Design review of a minibinder against a KTSC domain-containing protein

The target was a KTSC domain-containing protein from Methanomicrobiales, and the sequence used may represent a single domain of it.

Target sequence: MNMVWDRHVSNGIRELGYDVETHTLAVVFPGKKTVLHAPVPYELYASLFHSYNPERVYRETIKDKIPVVTAR

The binder was a helical minibinder of 94 residues, which began as: SSRVERVFAKLNRGIQTAAALRRAGARGPGARRIRAELRRVVAEARRLERSPEVDEFAREDAREHGVDAARLASKFRRTLRTLARLLRILLRRN

Backbone model:
Amino acid sequence: MNMVWDRHVSNGIRELGYDVETHTLAVVFPGKKTVLHAPVPYELYASLFHSYNPERVYRETIKDKIPVVTAR
Amino acid sequence: SSRVERVFAKLNRGIQTAAALRRAGARGPGARRIRAELRRVVAEARRLERSPEVDEFAREDAREHGVDAARLASKFRRTLRTLARLLRILLRRN
């Protein structure tokens, strides 16, 4: 797994990581809880990453729609 | 469209192209030419990250979306850096 990170996200998400080869999204929330989702298409990651309100986009498009996975 | 918008579009298309080449295991002169072009996009994004054009674009966009222009400029710079890193990773040898 080779993730590229943005560690300065705001508005309810602290950090975002994405592995474009496995389509794995990592979301780090305040309080340091990390959740992994796959498969997250690049375009969906891009919409989240470019958003002015990433936490809202996460809730609406990812949280209950794309399986949570465990890191290996 | 602004140079900032054009570079974002090149990065987004380039990432998808590079990912497709990598999945297919594409090699040879055609794939090498495409990868070389995409490395130039990475370099363009790095130059743009340092450019006042990002601040200019951020001021225009901040008015449209009601956000602080300096914060938006920082976000655009981080976005350019992150997308350029993603593209660069996809262009490395397996």

The site on the target combined a helical face bearing Y42, F49 and H50, a strand bearing V4 and D6, and loop residues including H8, V20, E21 and Y52. The starting binder met this surface mainly through helices 1 and 4, with a smaller contribution from helix 3.

All structures and changes in binding described here came from a computational model's assessment of predicted interfaces, and none was measured. Each candidate made one replacement in the reference, meaning the best design up to that point, and was compared with it.

1. The first candidate changed D to A at position 61, in helix 3 of the starting binder, where the aspartate had formed a hydrogen bond with target Y52. Predicted affinity rose, and this candidate became the reference. A61 had no persistent contact with the target, so the contacts alone did not explain the gain. Possibly the hydrogen bond had not repaid the cost of drawing a charged group partly out of water, or alanine stabilized the helix.

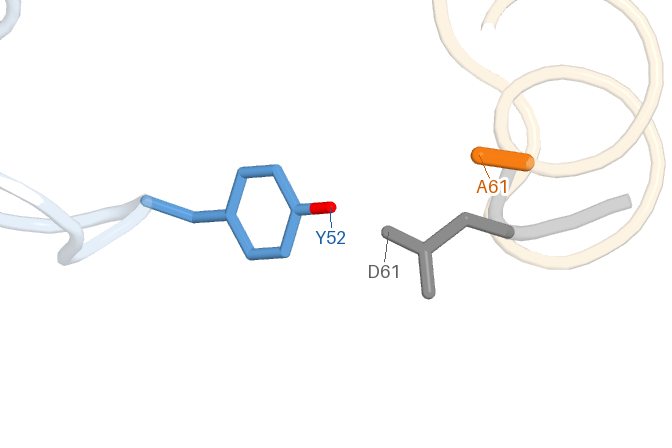
D to A at binder position 61 beside target Y52, with the old side chain in gray, the new one in orange and target residues in blue. Throughout, dashed lines are the polar contacts of just the one model drawn; the text follows the consensus of the predictions, so the two can differ.

2. In helix 4, R to T at position 78 replaced an arginine that formed a salt bridge with target D6, lay against target H8 and hydrogen-bonded to its backbone. The replacement was predicted to be strongly deleterious and was dropped. The binder could no longer be placed reliably on the target. Threonine, being short and uncharged, probably could neither reach that backbone nor pair with the acid.

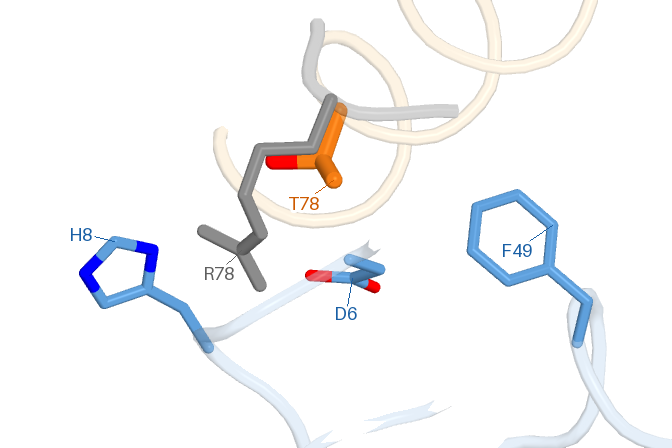
R to T at binder position 78, with target D6, H8 and F49.

3. Binder K75, also in helix 4, donated a hydrogen bond to the backbone of target F49. With K to R at position 75, predicted affinity fell sharply, and the lysine stayed. The modelled complex was too uncertain for new contacts to be read. Since the positive charge was preserved, the likely difficulty was fitting arginine's broad, flat guanidinium group where a compact amine had been.

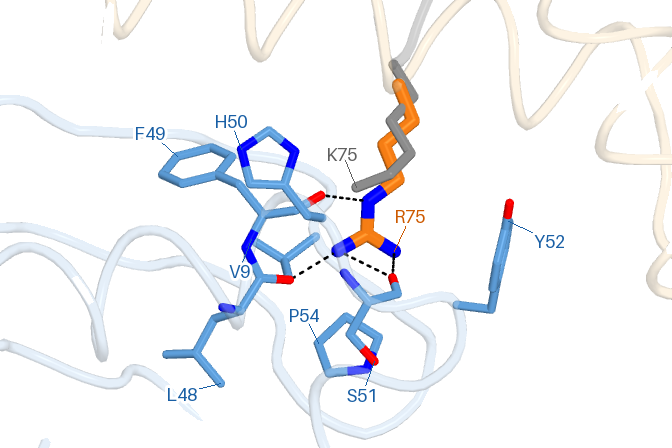
K to R at binder position 75, near target F49, H50, S51 and Y52.

4. The replacement L to D at position 72 put an acid in place of a helix 4 leucine that rested on target Y52. Predicted affinity fell a long way, leaving the reference unchanged. No dependable binding arrangement emerged. A carboxylate is costly to strip of water and a poor partner for the face of an aromatic ring, and aspartate may also have weakened the helix.

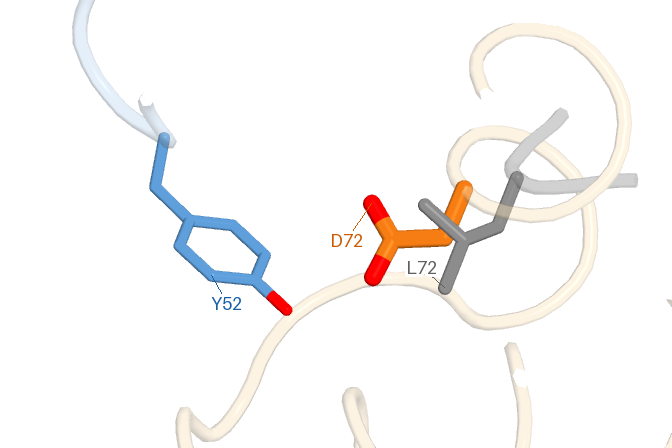
L to D at binder position 72, next to target Y52.

5. Another candidate carried K to T at position 75, exchanging the lysine that bonded to the backbone of target F49 for a small, neutral residue. This was predicted to be highly deleterious and was not kept. The model found no convincing placement for the binder. Threonine was presumably too short to make the bond, and together with the arginine result this suggested that both reach and tip shape mattered here.

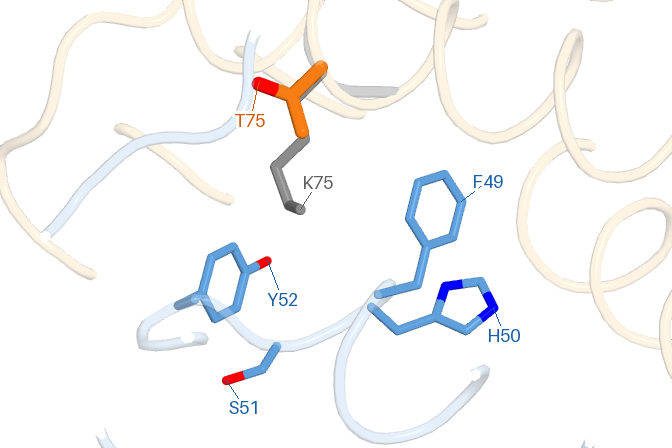
K to T at binder position 75, laid onto the reference's pose, with target F49, H50, S51 and Y52.

6. With R to E at position 78, the charge was reversed on the binder residue that paired with target D6 and contacted target H8. Predicted affinity fell steeply, so the arginine was retained. The geometry of the complex was again uncertain. Glutamate would be expected to repel target D6, and it could not take over arginine's role as a hydrogen bond donor.

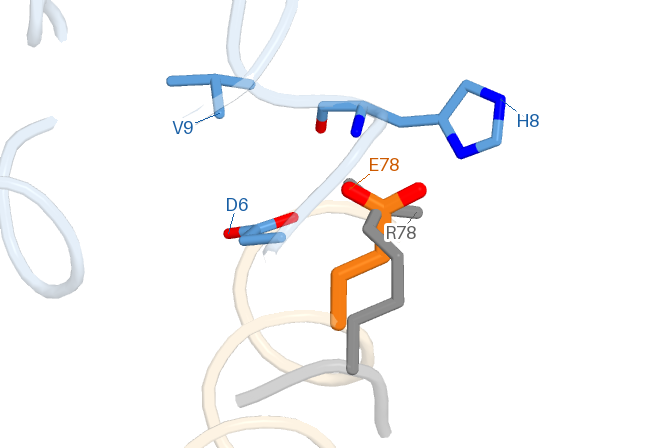
R to E at binder position 78, with target D6, H8 and V9.

7. Further along helix 4, T to W at position 82 placed a large aromatic side chain where threonine had sat against target F49. The prediction was strongly deleterious, and the candidate was set aside. It yielded no trustworthy bound structure. The indole ring may have been too bulky for the space between the binder helix and the target.

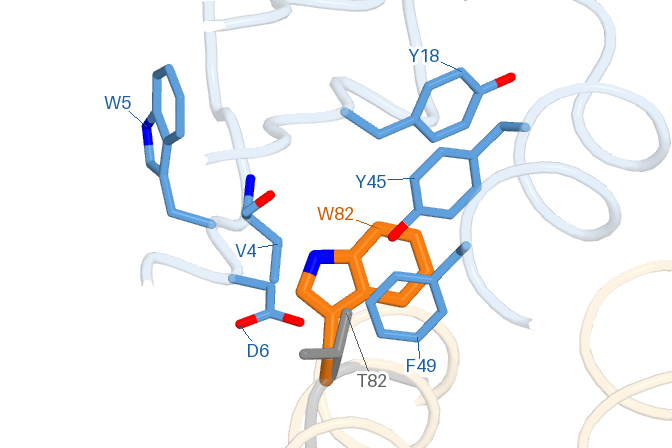
T to W at binder position 82, superimposed on the reference's pose, with target V4, W5, D6, Y18, Y45 and F49.

8. In helix 1, A to Q at position 19 lengthened a residue that had made no consistent contact with the target. The replacement was predicted to be beneficial and entered the reference. Q19 formed a hydrogen bond with target H23. The longer side chain apparently spanned a gap that alanine could not, bringing an amide within reach of a polar partner.

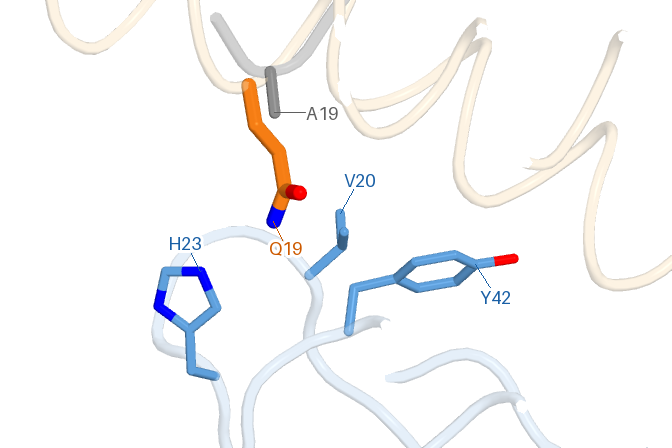
A to Q at binder position 19, with target V20, H23 and Y42.

9. Binder N12, in helix 1, lay against target Y42 and hydrogen-bonded to it. Changing N to Y at position 12 made predicted affinity fall greatly, and the reference stood. The new tyrosine only grazed target Y42 and A46, and the hydrogen bond was gone. Its ring was probably too large to put a polar group where the short amide had held one.

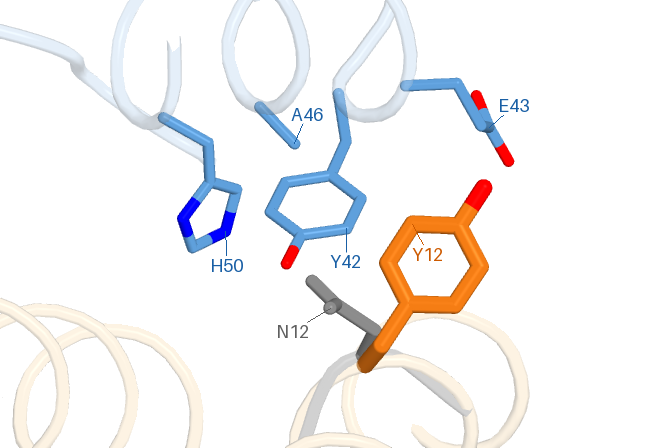
N to Y at binder position 12, with target Y42, E43, A46 and H50.

10. One helical turn along, Q to L at position 16 replaced a glutamine that leaned on target E43 in the reference. Predicted affinity rose, and the leucine was carried forward. L16 touched both Y42 and E43 of the target. A nonpolar side chain likely made a better cover for the tyrosine ring and the hydrocarbon stem of the glutamate.

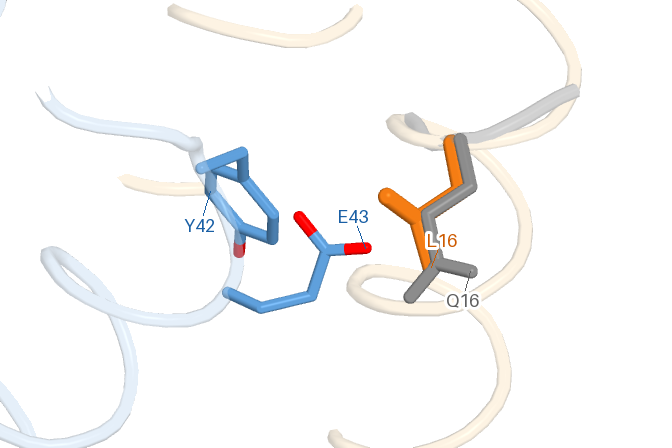
Q to L at binder position 16, with target Y42 and E43.

11. The replacement L to D at position 83 introduced a charge in helix 4, where leucine had nestled against target Y42 and F49. It was predicted to be neutral, and the reference kept its leucine. D83 hydrogen-bonded to target H50. Elsewhere, binder L72 gained contact with target Y52, binder K75 bonded to the backbone of target S51, and binder R78 settled against target D6. These gains may have offset the lost hydrophobic contact.

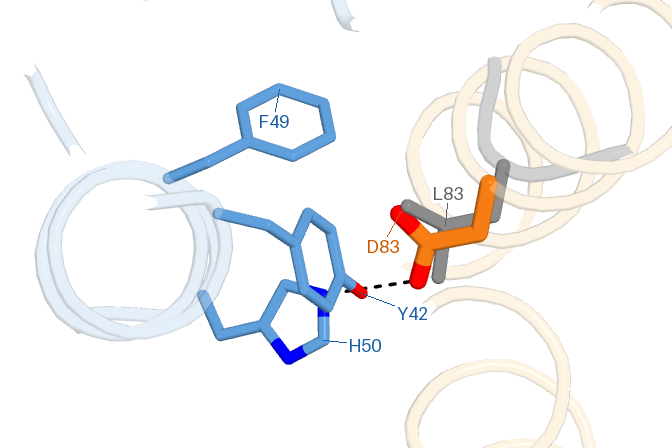
L to D at binder position 83, with target Y42, F49 and H50.

12. By this stage binder T82 touched target V4 as well as F49, and T to I at position 82 swapped its hydroxyl for an ethyl group. Predicted affinity rose, making this candidate the reference. I82 kept those neighbours and also reached target D6. Isoleucine retains threonine's branched shape, so a modest addition of nonpolar volume plausibly filled a space that tryptophan had overfilled.

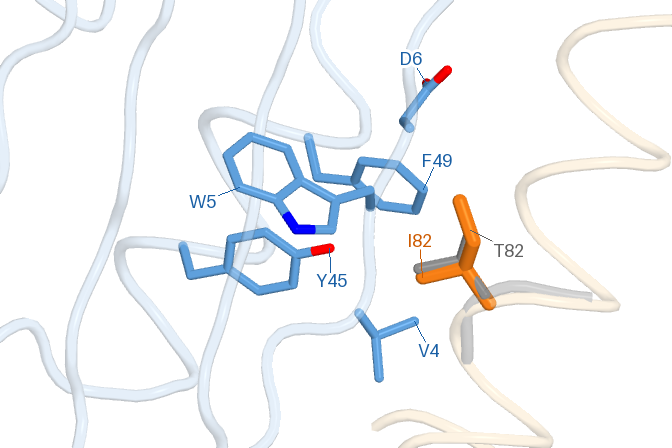
T to I at binder position 82, with target V4, W5, D6, Y45 and F49.

13. The candidate with L to V at position 72 shortened a leucine that now only brushed target Y52. Predicted affinity held about level, and the replacement was not adopted. V72 made no lasting contact with the target. The leucine's contact thus seemed to be worth little, which suggested that the earlier aspartate had imposed a penalty of its own.

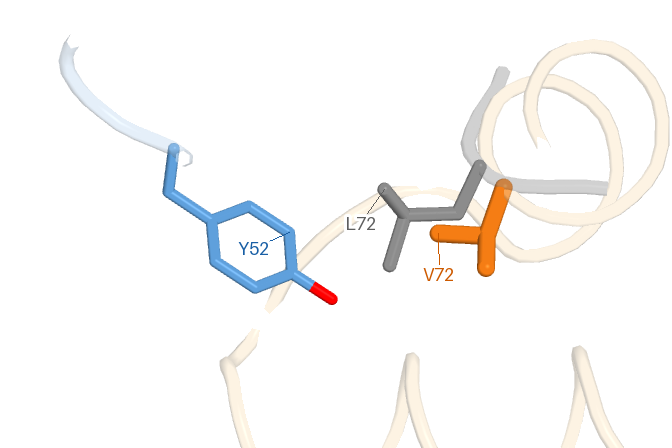
L to V at binder position 72, next to target Y52.

14. In helix 1, N to D at position 12 turned the amide that touched and hydrogen-bonded to target Y42 into a carboxylate of nearly the same size. The model predicted a beneficial effect, and the aspartate joined the reference. D12 preserved the interactions with target Y42 and added a hydrogen bond to target H50. Unlike tyrosine, it probably maintained the original fit while offering an acceptor to each ring.

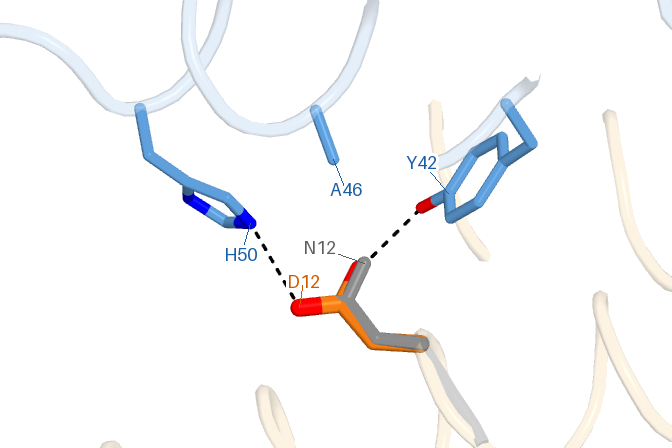
N to D at binder position 12, with target Y42, A46 and H50.

15. Binder T79 sat against target F49 from helix 4, and T to Q at position 79 gave it a longer polar side chain. Predicted affinity rose, and the replacement was kept. Q79 still lay on target F49 and also hydrogen-bonded to its backbone, while binder K75 lost its own bond to that backbone. Glutamine appeared to take over the lysine's role, perhaps with better geometry or a lower cost of shedding water.

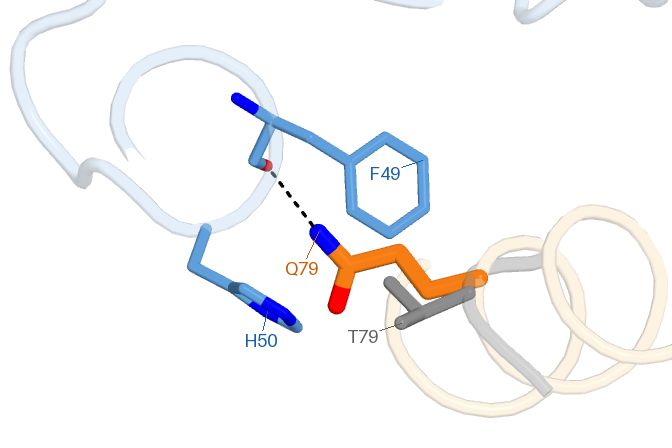
T to Q at binder position 79, with target F49 and H50.

16. The replacement R to K at position 78 substituted another basic residue for the arginine that engaged target D6 and H8. Its predicted effect was neutral, so arginine remained. K78 kept the salt bridge to target D6 and the bond to the backbone of target H8, though it rested on D6 instead of H8. Binder I82 also lost a contact with target W5. Set beside threonine and glutamate, this result implied that the position needed a long, positively charged donor.

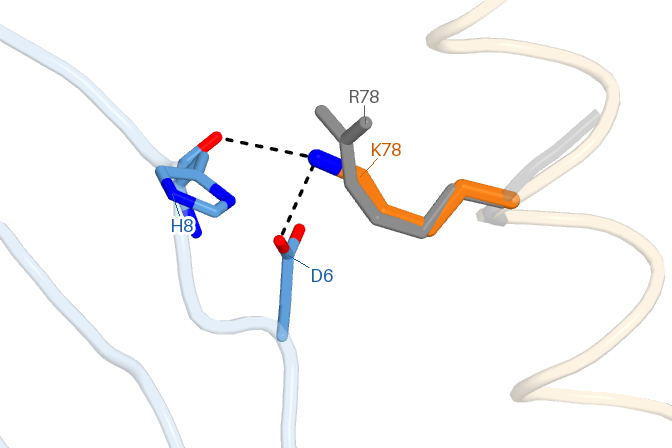
R to K at binder position 78, with target D6 and H8.

17. With L to M at position 72, a longer and more flexible side chain replaced the leucine that skimmed target Y52. Predicted affinity was essentially unchanged, and the reference stayed as it was. M72 made fuller contact with target Y52. As with valine, the extent of that contact appeared to matter little among nonpolar residues.

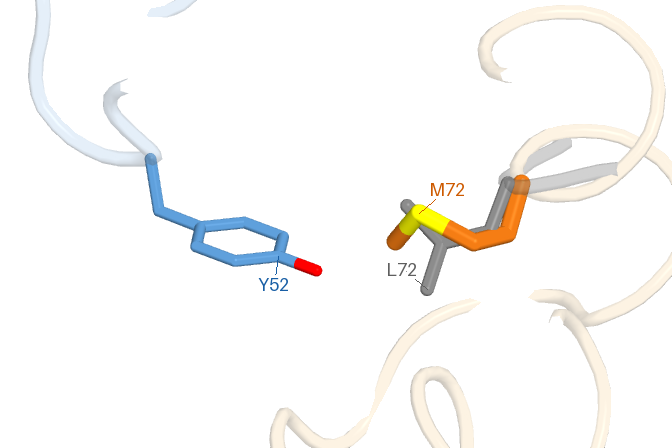
L to M at binder position 72, next to target Y52.

The best design was candidate 15, whose predicted affinity was far above that of the starting binder and whose interface was modelled with confidence. It carried N to D at position 12, Q to L at position 16, A to Q at position 19, D to A at position 61, T to Q at position 79 and T to I at position 82.

Final sequence: SSRVERVFAKLDRGILTAQALRRAGARGPGARRIRAELRRVVAEARRLERSPEVDEFAREAAREHGVDAARLASKFRRQLRILARLLRILLRRN

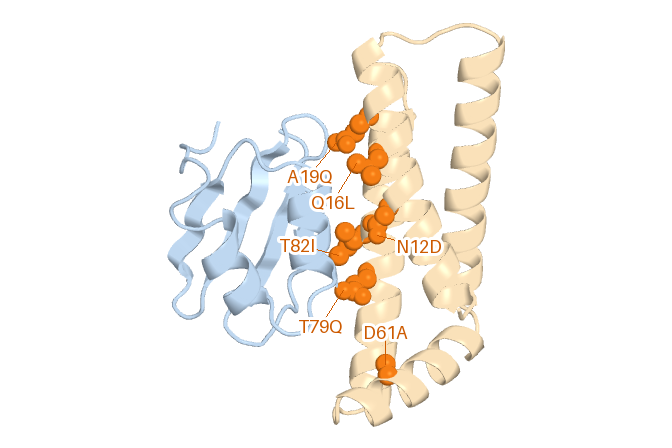
The whole final complex, with the target in pale blue, the binder in pale orange and the side chains that differ from the start as orange spheres.

On binder helix 4, the predictions favored a long cation at position 78, either arginine or lysine, facing target D6 and the backbone of target H8. They favored a medium-sized, branched hydrophobic residue at position 82, between target V4 and F49. They also favored a hydrogen bond donor for the backbone of target F49, supplied first by binder K75 and later by Q79. Whether K75 still mattered once Q79 was present went untested. Binder L83, L86, I89 and L90 extended the nonpolar surface across target F49, V4, Y18, Y45 and V20, although only position 83 was varied.

On binder helix 1, the predictions favored a short hydrogen bond acceptor at position 12 for target Y42 and H50, leucine at position 16 over target Y42 and E43, and glutamine at position 19. That glutamine bonded to the backbone of target V20 in the final model, so its exact partner was less certain than its predicted benefit. Binder R22, never varied, formed a salt bridge with target E21. Near target Y52, alanine was preferred to aspartate at binder position 61, and leucine, valine and methionine served about equally at position 72.

The predictions weighed against large aromatics at binder positions 12 and 82, a short or acidic residue at 78, aspartate at 72, and arginine or threonine at 75 while the lysine held the backbone bond. Overall, they favored side chains closely matched to the available space, with polar groups just long enough to reach a specific partner on the target.